The target is a membrane protein from Mycolicibacterium wolinskyi, possibly a single domain of it.

Target sequence: MPAVLAVGTPTAAAKNGDTHVTGQGIEQTIDCNNSTLFVNGTGNQVNALGTCWAVTVQGSSNVVIADNVVNDITVYGWDQTVFFKNGAPVLVDRGRELGMTNRLDRVPA

Starting nanobody, numbered sequentially along the chain: QVQLQESGGGLVQAGGSLRLSCAASGSISNVISMTWYRQAPGKQREWVATMLKNGDTYYASSVEGRFTLSRDNAKNTVYLQMNSLKPEDTAVYYCNLLGIRGNYWGQGTQVTVSS

Here is the predicted structure of the unmutated complex.
Amino acid sequence: MPAVLAVGTPTAAAKNGDTHVTGQGIEQTIDCNNSTLFVNGTGNQVNALGTCWAVTVQGSSNVVIADNVVNDITVYGWDQTVFFKNGAPVLVDRGRELGMTNRLDRVPA
Amino acid sequence: QVQLQESGGGLVQAGGSLRLSCAASGSISNVISMTWYRQAPGKQREWVATMLKNGDTYYASSVEGRFTLSRDNAKNTVYLQMNSLKPEDTAVYYCNLLGIRGNYWGQGTQVTVSS
């Protein structure tokens, strides 16, 4: 939501809105620019450069490769892949509770 | 509609090498990724390595530098070269093909690394 700026105080964690990739079979490289990345649909592949505040993936068979994720990675649906290189996000796999297969893993940079 | 056949497993001494193959047949279109998993007795299945359709590869930290993915598109086959094998690598190795319309698994191939 809105960033709060304090005069003379740097804020390292202000998220920068939302970035959306929604569709089927989209292949895209984006600069996350501290936004929350939403990937929705089927078979999308997203290379997310820079810092994502968070990553949320909904649908099936989507792949997200993220350089750095700060807050969380949340996945709904099945057969989703989110690989992240840096950060310590909370990993939330909502499909696992329903027996769905998702892969959320840190990978070497 | 897609069938996967792993091969190349076996018994090898620590420090040795093996090459696993995963050959895909059937309706092989709209592939997103090919992935190796492994499962040791009494443990949960573990991700090993993934190749995306564009050829980019990603590895679990436990195998980085020792295992290498490659592929032969003409044969619809992905290979896992496993070097510097350790007893901890002992497991059944499974190949997975993820496509837009389906998620397919092979039957697995046993790798046993003796010390």

Every structure and effect described here is a model's prediction, and none has been tested in the laboratory.

## Step 1: position 58

Tyr58→Ile versus the starting baseline: much weaker predicted binding. In the binder's CDR2, Tyr58 lies against the target's Ile65, Phe83 and Val107. With isoleucine, the model cannot place the nanobody reliably. The new side chain is hydrophobic but shorter and branched, so this patch probably needs the reach and flat face of a ring.

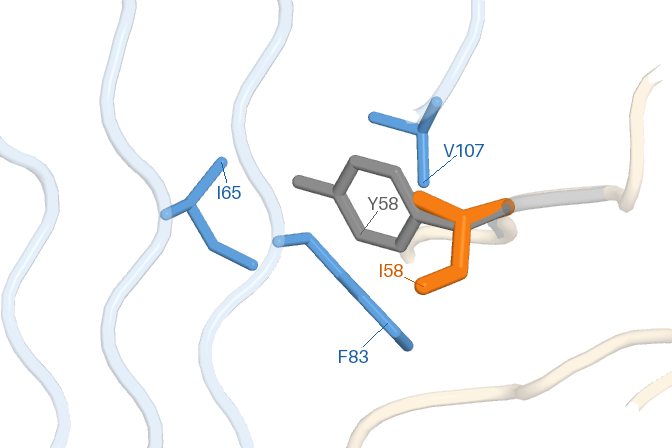
Tyr58→Ile, overlaid on the earlier pose beside Ile65, Phe83 and Val107, with the old side chain gray, the new one orange and target residues blue. Only one of the repeated predictions is pictured each time, with dashes for its possible hydrogen bonds; the text counts only contacts that most of the models share.

## Step 2: positions 35 and 98

For binding to the target, Thr35→Ser + Leu98→His is predicted to be strongly detrimental. Thr35 in CDR1 hydrogen-bonds to the target's Arg103, while Leu98 in CDR3 rests on its Ser61 and Asp79. The variant has no dependable pose. Serine keeps the hydroxyl, whereas histidine brings a rigid polar ring, but their effects cannot be separated.

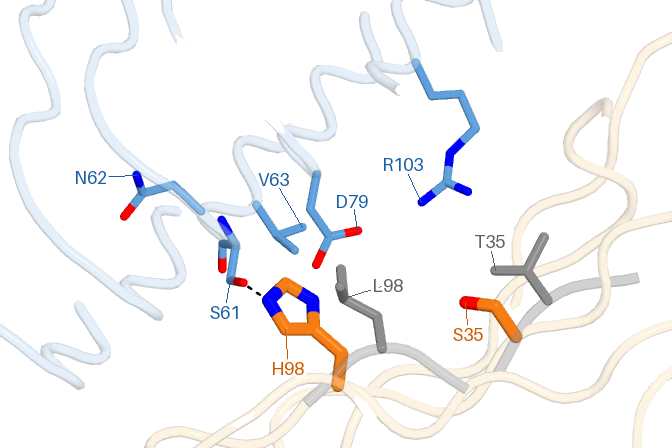
Thr35→Ser + Leu98→His, with target residues including Ser61, Asp79 and Arg103.

## Step 3: position 50

Thr50→Asp brings a steep decline from the baseline in predicted affinity. Thr50 in CDR2 packs against the target's Phe83, and with aspartate the binding arrangement becomes uncertain. Burying a carboxylate against an aromatic ring means stripping away its water, a likely cost here.

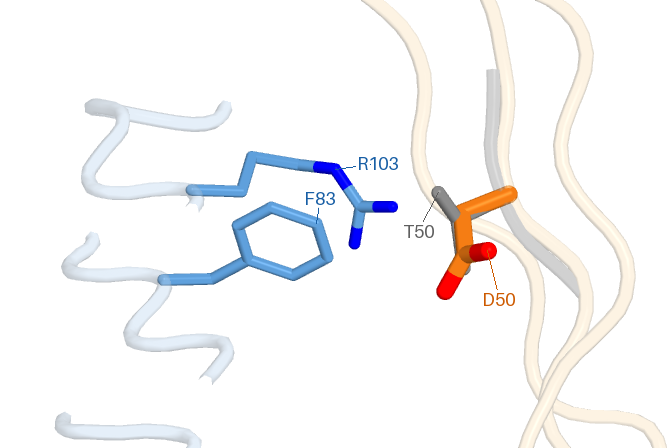
Thr50→Asp, overlaid on the earlier pose near target Phe83 and Arg103.

## Step 4: positions 52 and 96

The predicted effect of Leu52→Asn + Asn96→Trp is that binding gets much weaker. Leu52 in CDR2 covers the target's Val63 and Ile65, and Asn96 in CDR3 only grazes its Arg103. No trustworthy complex emerges. A polar amide on the hydrophobic patch could be responsible, as could crowding by tryptophan.

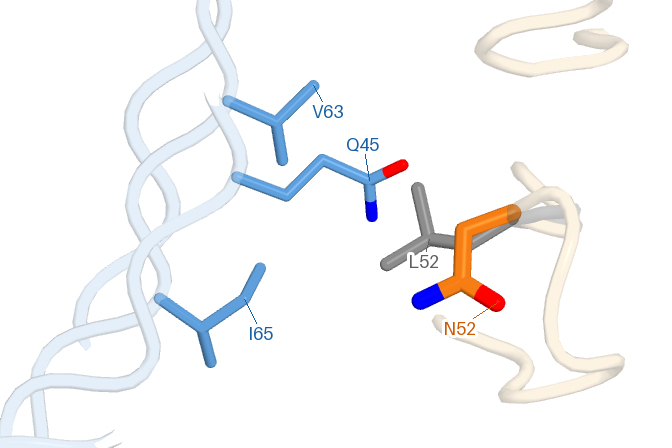
Leu52→Asn, overlaid on the earlier pose near target Gln45, Val63 and Ile65.

## Step 5: position 98

Leu98→Gly versus the baseline: much stronger predicted binding. Leucine packs against the target's Ser61 and Asp79, which glycine only brushes. Elsewhere, the binder's Ile32 gains contact with target Gln45, and its framework residues Tyr37 and Trp105 reach target Thr101. Binder Trp47 and Glu64 lose contact with target Val107 and Pro108, respectively.

Removing the side chain plausibly lets CDR3 settle more comfortably against these polar loops, through extra room or backbone freedom. Gly98 enters the baseline.

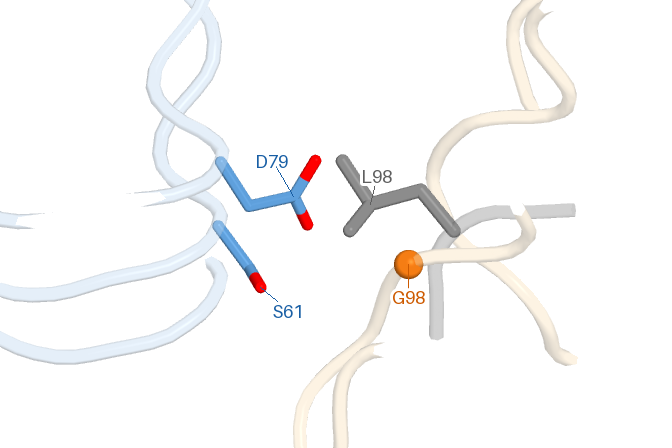
Leu98→Gly beside target Ser61 and Asp79.

## Step 6: positions 32 and 50

Ile32→Leu + Thr50→Ser is expected to be highly detrimental to binding. In the baseline, Ile32 in CDR1 meets the target's Gly43 and Gln45, and Thr50 meets its Phe83. Conservative as the mutations look, the variant cannot be positioned with confidence. Both remove a beta branch, which may matter for a close fit at either site.

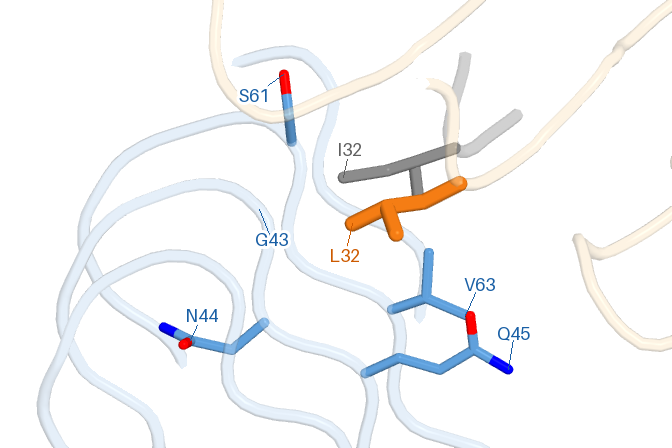
Ile32→Leu, with target residues including Gly43, Gln45 and Ser61.

## Step 7: position 33

With Ser33→Arg, predicted affinity falls far below the baseline. Ser33 in CDR1 hydrogen-bonds to the target's Arg103. Arginine trades that bond for a salt bridge to target Asp79, while binder Ile32 loses its packing on target Gln45 and binder Thr35 its packing on Arg103. The salt bridge apparently cannot pay for fitting a long, positive side chain next to the target's own arginine.

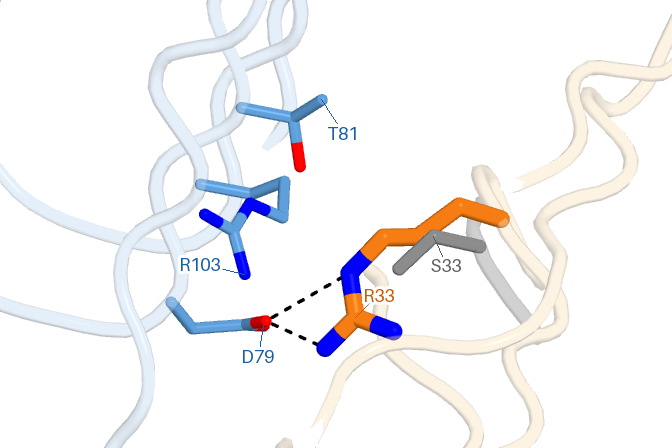
Ser33→Arg among target Asp79, Thr81 and Arg103.

## Step 8: positions 100 and 103

Ile100→Ala + Asn103→His is predicted to weaken binding greatly. In CDR3, Ile100 packs on the target's Gln24 and Thr42, whereas alanine holds no lasting contact. Binder Asn103 hydrogen-bonds to target Asp79; histidine packs against Asp79 and Trp78 without that bond.

Binder Trp47 and Glu64 regain target Val107 and Pro108, but binder Ile32 leaves target Gln45, and binder Lys53 loses its salt bridge to target Glu27. These shifts suggest a less favorable seating, to which either mutation could contribute.

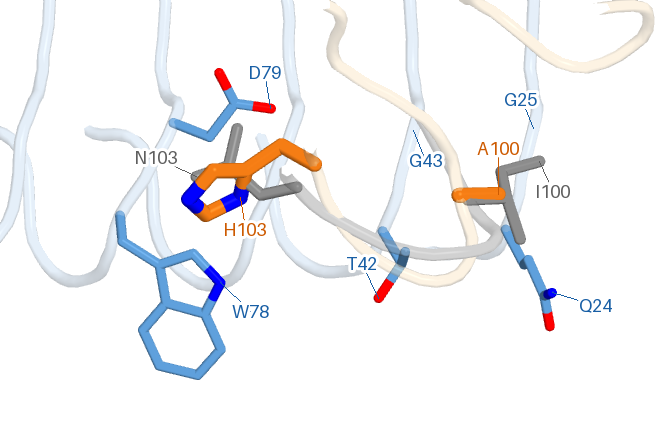
Ile100→Ala + Asn103→His, with target residues including Gln24, Thr42, Trp78 and Asp79.

## Step 9: position 58

Tyr58→Lys versus the baseline: far weaker predicted binding. The tyrosine's packing on target Ile65, Phe83 and Val107 gives way to an unresolved pose. Lysine has length, but it is flexible and ends in a charge. Together with the isoleucine result, this suggests that the patch prefers a broad aromatic surface.

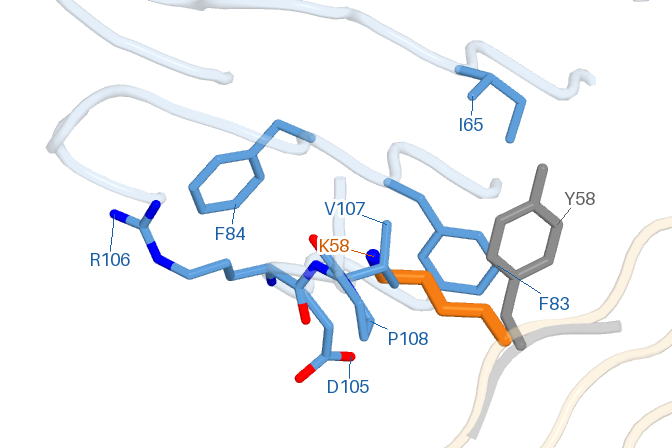
Tyr58→Lys, overlaid on the earlier pose near target residues including Ile65, Phe83 and Val107.

## Step 10: positions 58, 98 and 103

For binding, Tyr58→Pro + Gly98→Arg + Asn103→Arg is computed to be severely detrimental. The mutations remove the ring that covers target Phe83, add bulk beside target Ser61, and replace the amide bonded to target Asp79. Although arginine could in principle pair with that aspartate, the model finds no convincing arrangement. Any of these changes might be enough to explain it.

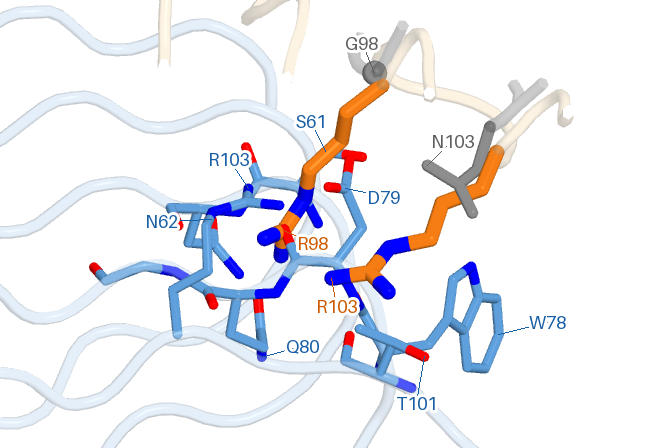
Gly98→Arg + Asn103→Arg, overlaid on the earlier pose near target residues including Ser61, Trp78, Asp79 and Arg103.

## Step 11: position 98

Gly98→Glu marks a large decline from the baseline in expected affinity. Glycine sits lightly against the target's Ser61 and Asp79, and with glutamate no reliable pose remains. As with leucine, bulk is probably unwelcome here, and a negative charge next to Asp79 may add repulsion.

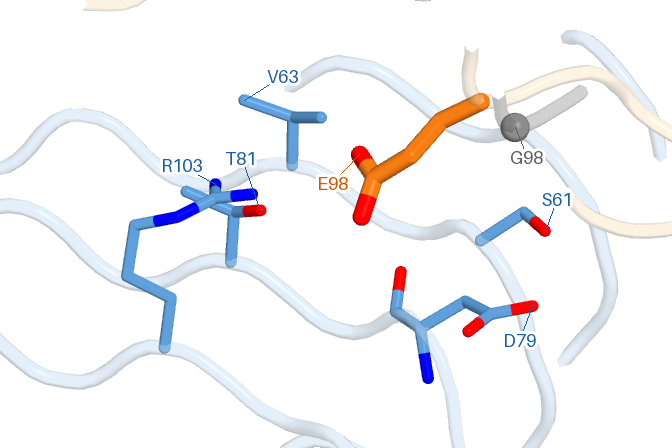
Gly98→Glu, with target residues including Ser61, Asp79 and Arg103.

## Step 12: positions 33, 50 and 58

The effect of Ser33→Tyr + Thr50→Ile + Tyr58→Thr is that predicted binding gets much weaker. Baseline Ser33 bonds to the target's Arg103, while Thr50 and Tyr58 share its Phe83. The variant's placement is uncertain. Earlier steps make both the bulk at 33 and the missing ring at 58 suspect, so little can be concluded about isoleucine at 50.

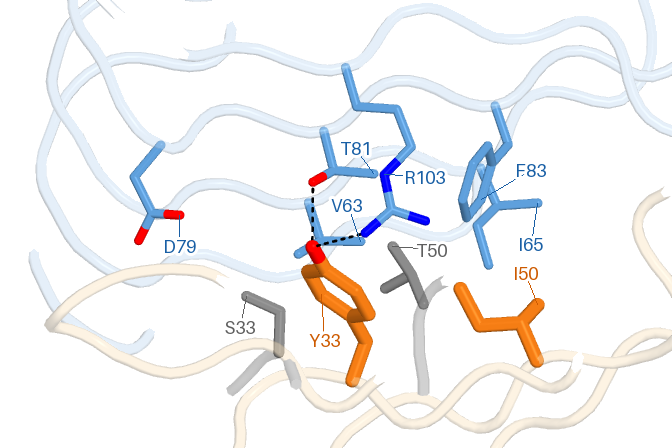
Ser33→Tyr + Thr50→Ile, with target residues including Asp79, Phe83 and Arg103.

## Step 13: positions 99, 100 and 103

Gly99→Glu + Ile100→Leu + Asn103→Thr versus the baseline: stronger predicted binding. Binder position 99 keeps its hydrogen bond to target Ser61, which uses the binder's backbone and so needs no particular side chain. Leu100 retains target Thr42 but not Gln24. Binder Thr103 packs on target Asp79 without asparagine's hydrogen bond.

Meanwhile, binder Ser33 gains a hydrogen bond to Asp79, and binder Trp47 regains target Val107. Binder Ile32 moves from target Gly43 and Gln45 to Ser61, and binder Leu52 leaves target Ile65. The benefit may come from this overall adjustment, and no single mutation can be credited. All three join the baseline.

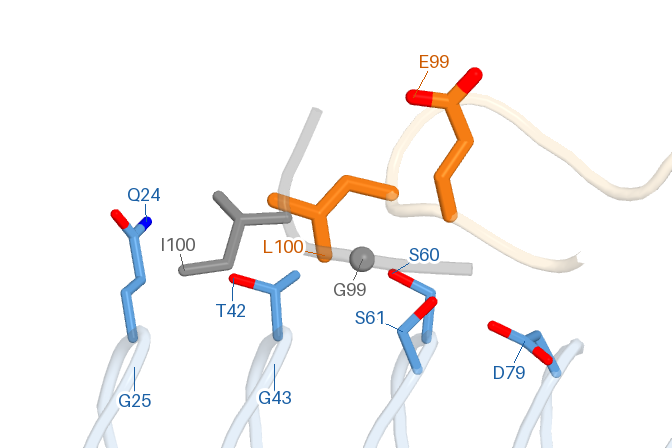
Gly99→Glu + Ile100→Leu, with target residues including Gln24, Thr42 and Ser61.

## Step 14: positions 98, 99 and 100

Gly98→Lys + Glu99→Arg + Leu100→Ile is predicted to be very detrimental to binding. In the baseline, this CDR3 stretch skims target Asp79, bonds to Ser61 and packs on Thr42. The mutated loop yields no credible complex. Isoleucine is accommodated at 100 in earlier baselines, so the long, positive side chains are likelier causes, especially at 98.

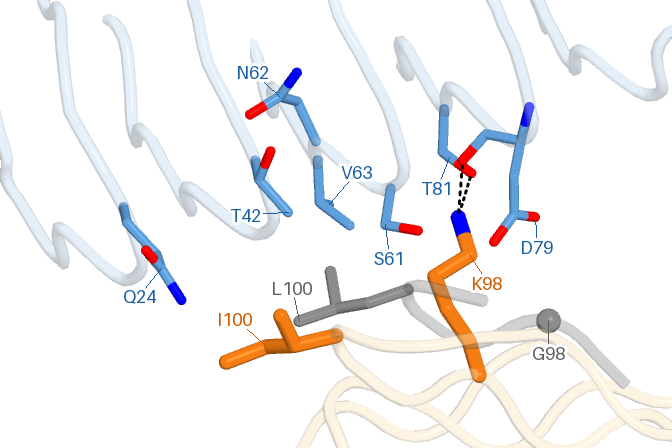
Gly98→Lys + Leu100→Ile, with target residues including Thr42, Ser61 and Asp79.

## Step 15: positions 58, 59 and 103

Tyr58→Ile + Tyr59→Asp + Thr103→Asp drops predicted affinity far below the baseline. Tyr58 covers target Ile65 and Phe83, Tyr59 lightly touches target Val107 and Pro108, and Thr103 rests on target Asp79. The model cannot settle on a pose. Isoleucine at 58 is already damaging alone in the starting design, and an aspartate facing Asp79 may compound the problem.

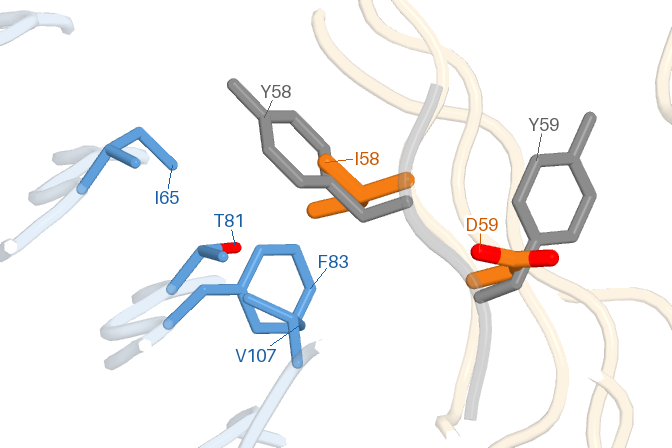
Tyr58→Ile + Tyr59→Asp, overlaid on the earlier pose near target Ile65, Thr81, Phe83 and Val107.

## Step 16: positions 33 and 102

Ser33→Pro + Gly102→Arg is expected to make binding much weaker. Ser33 hydrogen-bonds to the target's Asp79 and Arg103, whereas proline, lacking a hydroxyl, merely grazes Asp79. In CDR3, Gly102 brushes target Trp78, but arginine finds no stable partner. Binder Ile32, Trp47 and Leu100 also lose their packing on target Ser61, Arg103 and Thr42, respectively. The missing serine bonds are a plausible cause, though the arginine may contribute.

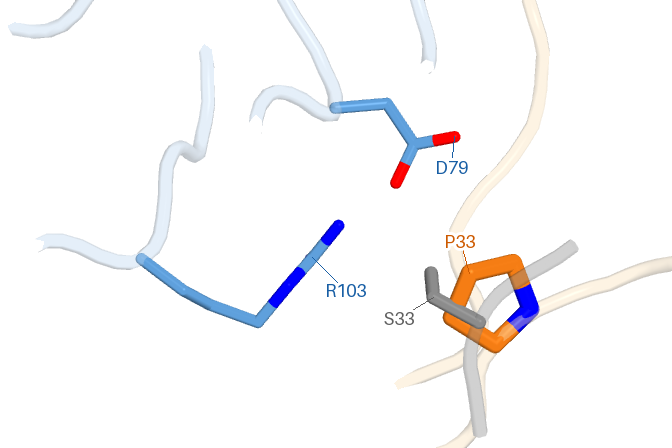
Ser33→Pro beside target Asp79 and Arg103.

## Step 17: positions 59, 96 and 100

Tyr59→Phe + Asn96→Met + Leu100→Asn versus the baseline: much weaker computed binding. Local contacts change little. Phe59 still grazes target Pro108, though no longer Val107; position 96 shifts its light contact from target Thr101 and Arg103 to Asp79 and Arg103; and Asn100 still packs on target Thr42. However, binder Ser33 loses its hydrogen bonds to Asp79 and Arg103. That indirect loss may explain the decline, but which mutation causes it is unclear.

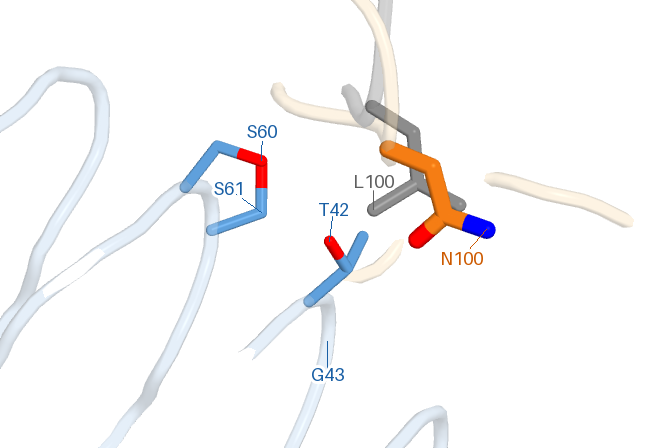
Leu100→Asn near target Thr42, Gly43, Ser60 and Ser61.

## Step 18: positions 32, 50 and 99

For binding to the target, Ile32→Val + Thr50→Asp + Glu99→Asp is expected to be sharply detrimental. Ile32 and the Glu99 backbone both engage target Ser61, and Thr50 sits on target Phe83. No dependable pose is found. Aspartate at 50 has the same effect alone in step 3, so shortening the other side chains need not be the cause.

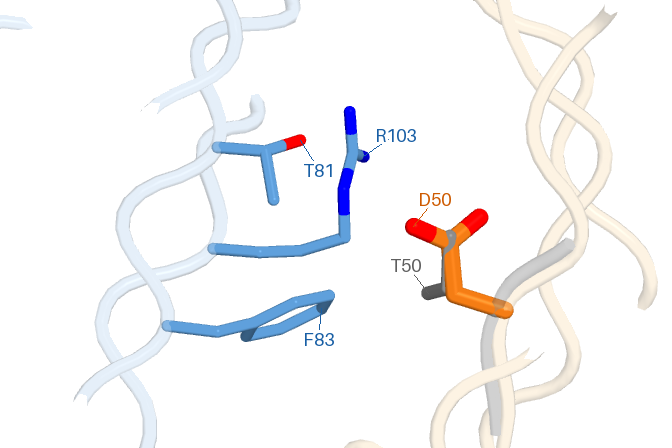
Thr50→Asp, overlaid on the earlier pose near target Thr81, Phe83 and Arg103.

## Step 19: positions 35 and 103

Thr35→Asn + Thr103→Gln improves on the baseline in predicted affinity. Baseline Thr35 only packs against target Arg103, while asparagine keeps that packing and adds a hydrogen bond. Binder Gln103 extends threonine's contact with target Asp79 to Trp78 and Thr101, and hydrogen-bonds to the backbone of Thr101. Both neutral amides seem to reach polar partners without adding charge, although their separate shares are unknown. Both mutations are kept.

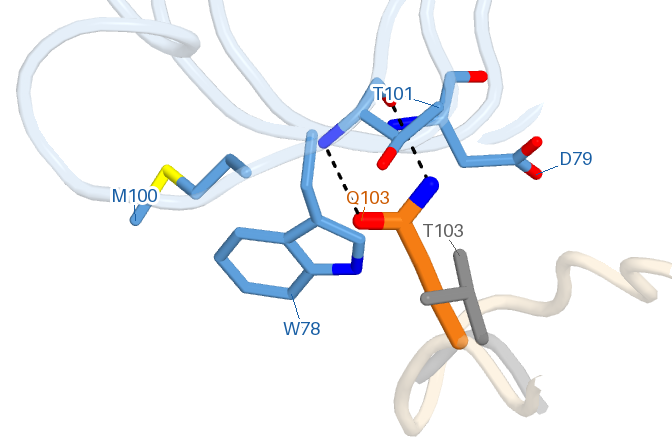
Thr103→Gln among target Trp78, Asp79, Met100 and Thr101.

## What the predictions favor

The best design comes from step 19 and differs from the start by Thr35→Asn + Leu98→Gly + Gly99→Glu + Ile100→Leu + Asn103→Gln. Its interface is modelled with confidence, and its predicted binding is far stronger than that of the starting nanobody.

Final sequence: QVQLQESGGGLVQAGGSLRLSCAASGSISNVISMNWYRQAPGKQREWVATMLKNGDTYYASSVEGRFTLSRDNAKNTVYLQMNSLKPEDTAVYYCNLGELRGQYWGQGTQVTVSS

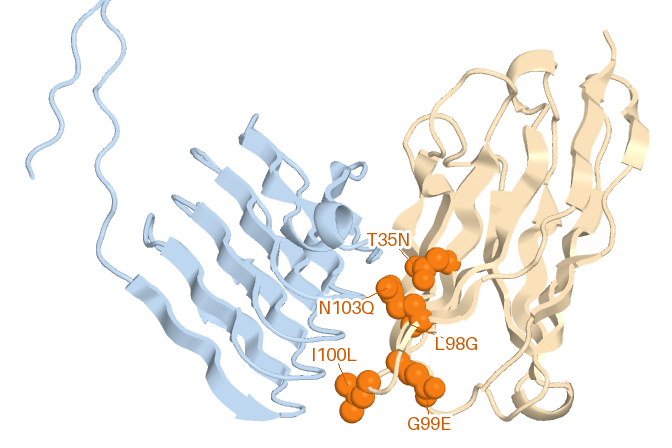
The final complex, with the target pale blue, the binder pale orange and the side chains that differ from the start as orange spheres.

On the target's hydrophobic strand surface, formed by Val63, Ile65 and Phe83, the predictions favor keeping binder Tyr58, Thr50 and Leu52. The evidence is firmest for the ring at 58, where isoleucine and lysine each do poorly alone, and against aspartate at 50. Framework Trp47, never varied, extends this packing across target Phe83, Arg103, Asp105 and Val107.

Around target Asp79 and Arg103, the predictions favor neutral hydrogen-bonding groups: a small serine at binder position 33, asparagine at 35 and the unchanged Tyr37. Glutamine at binder position 103 reaches onward to target Trp78 and Thr101, though it is only tested together with Asn35.

At binder position 98, glycine gives the clearest single predicted gain. Beside it, the favored loop keeps the backbone bond from 99 to target Ser61, which binder Ile32 also contacts, and a hydrophobic side chain at 100 against target Thr42.

The changes to avoid are bulk at 33 or 98, charge against the hydrophobic patch, and anything that dislodges Ser33. Target Asp79 may look like an invitation for a positive charge, but every variant that adds arginine or lysine is predicted to bind much more weakly, even the one that forms a salt bridge with it.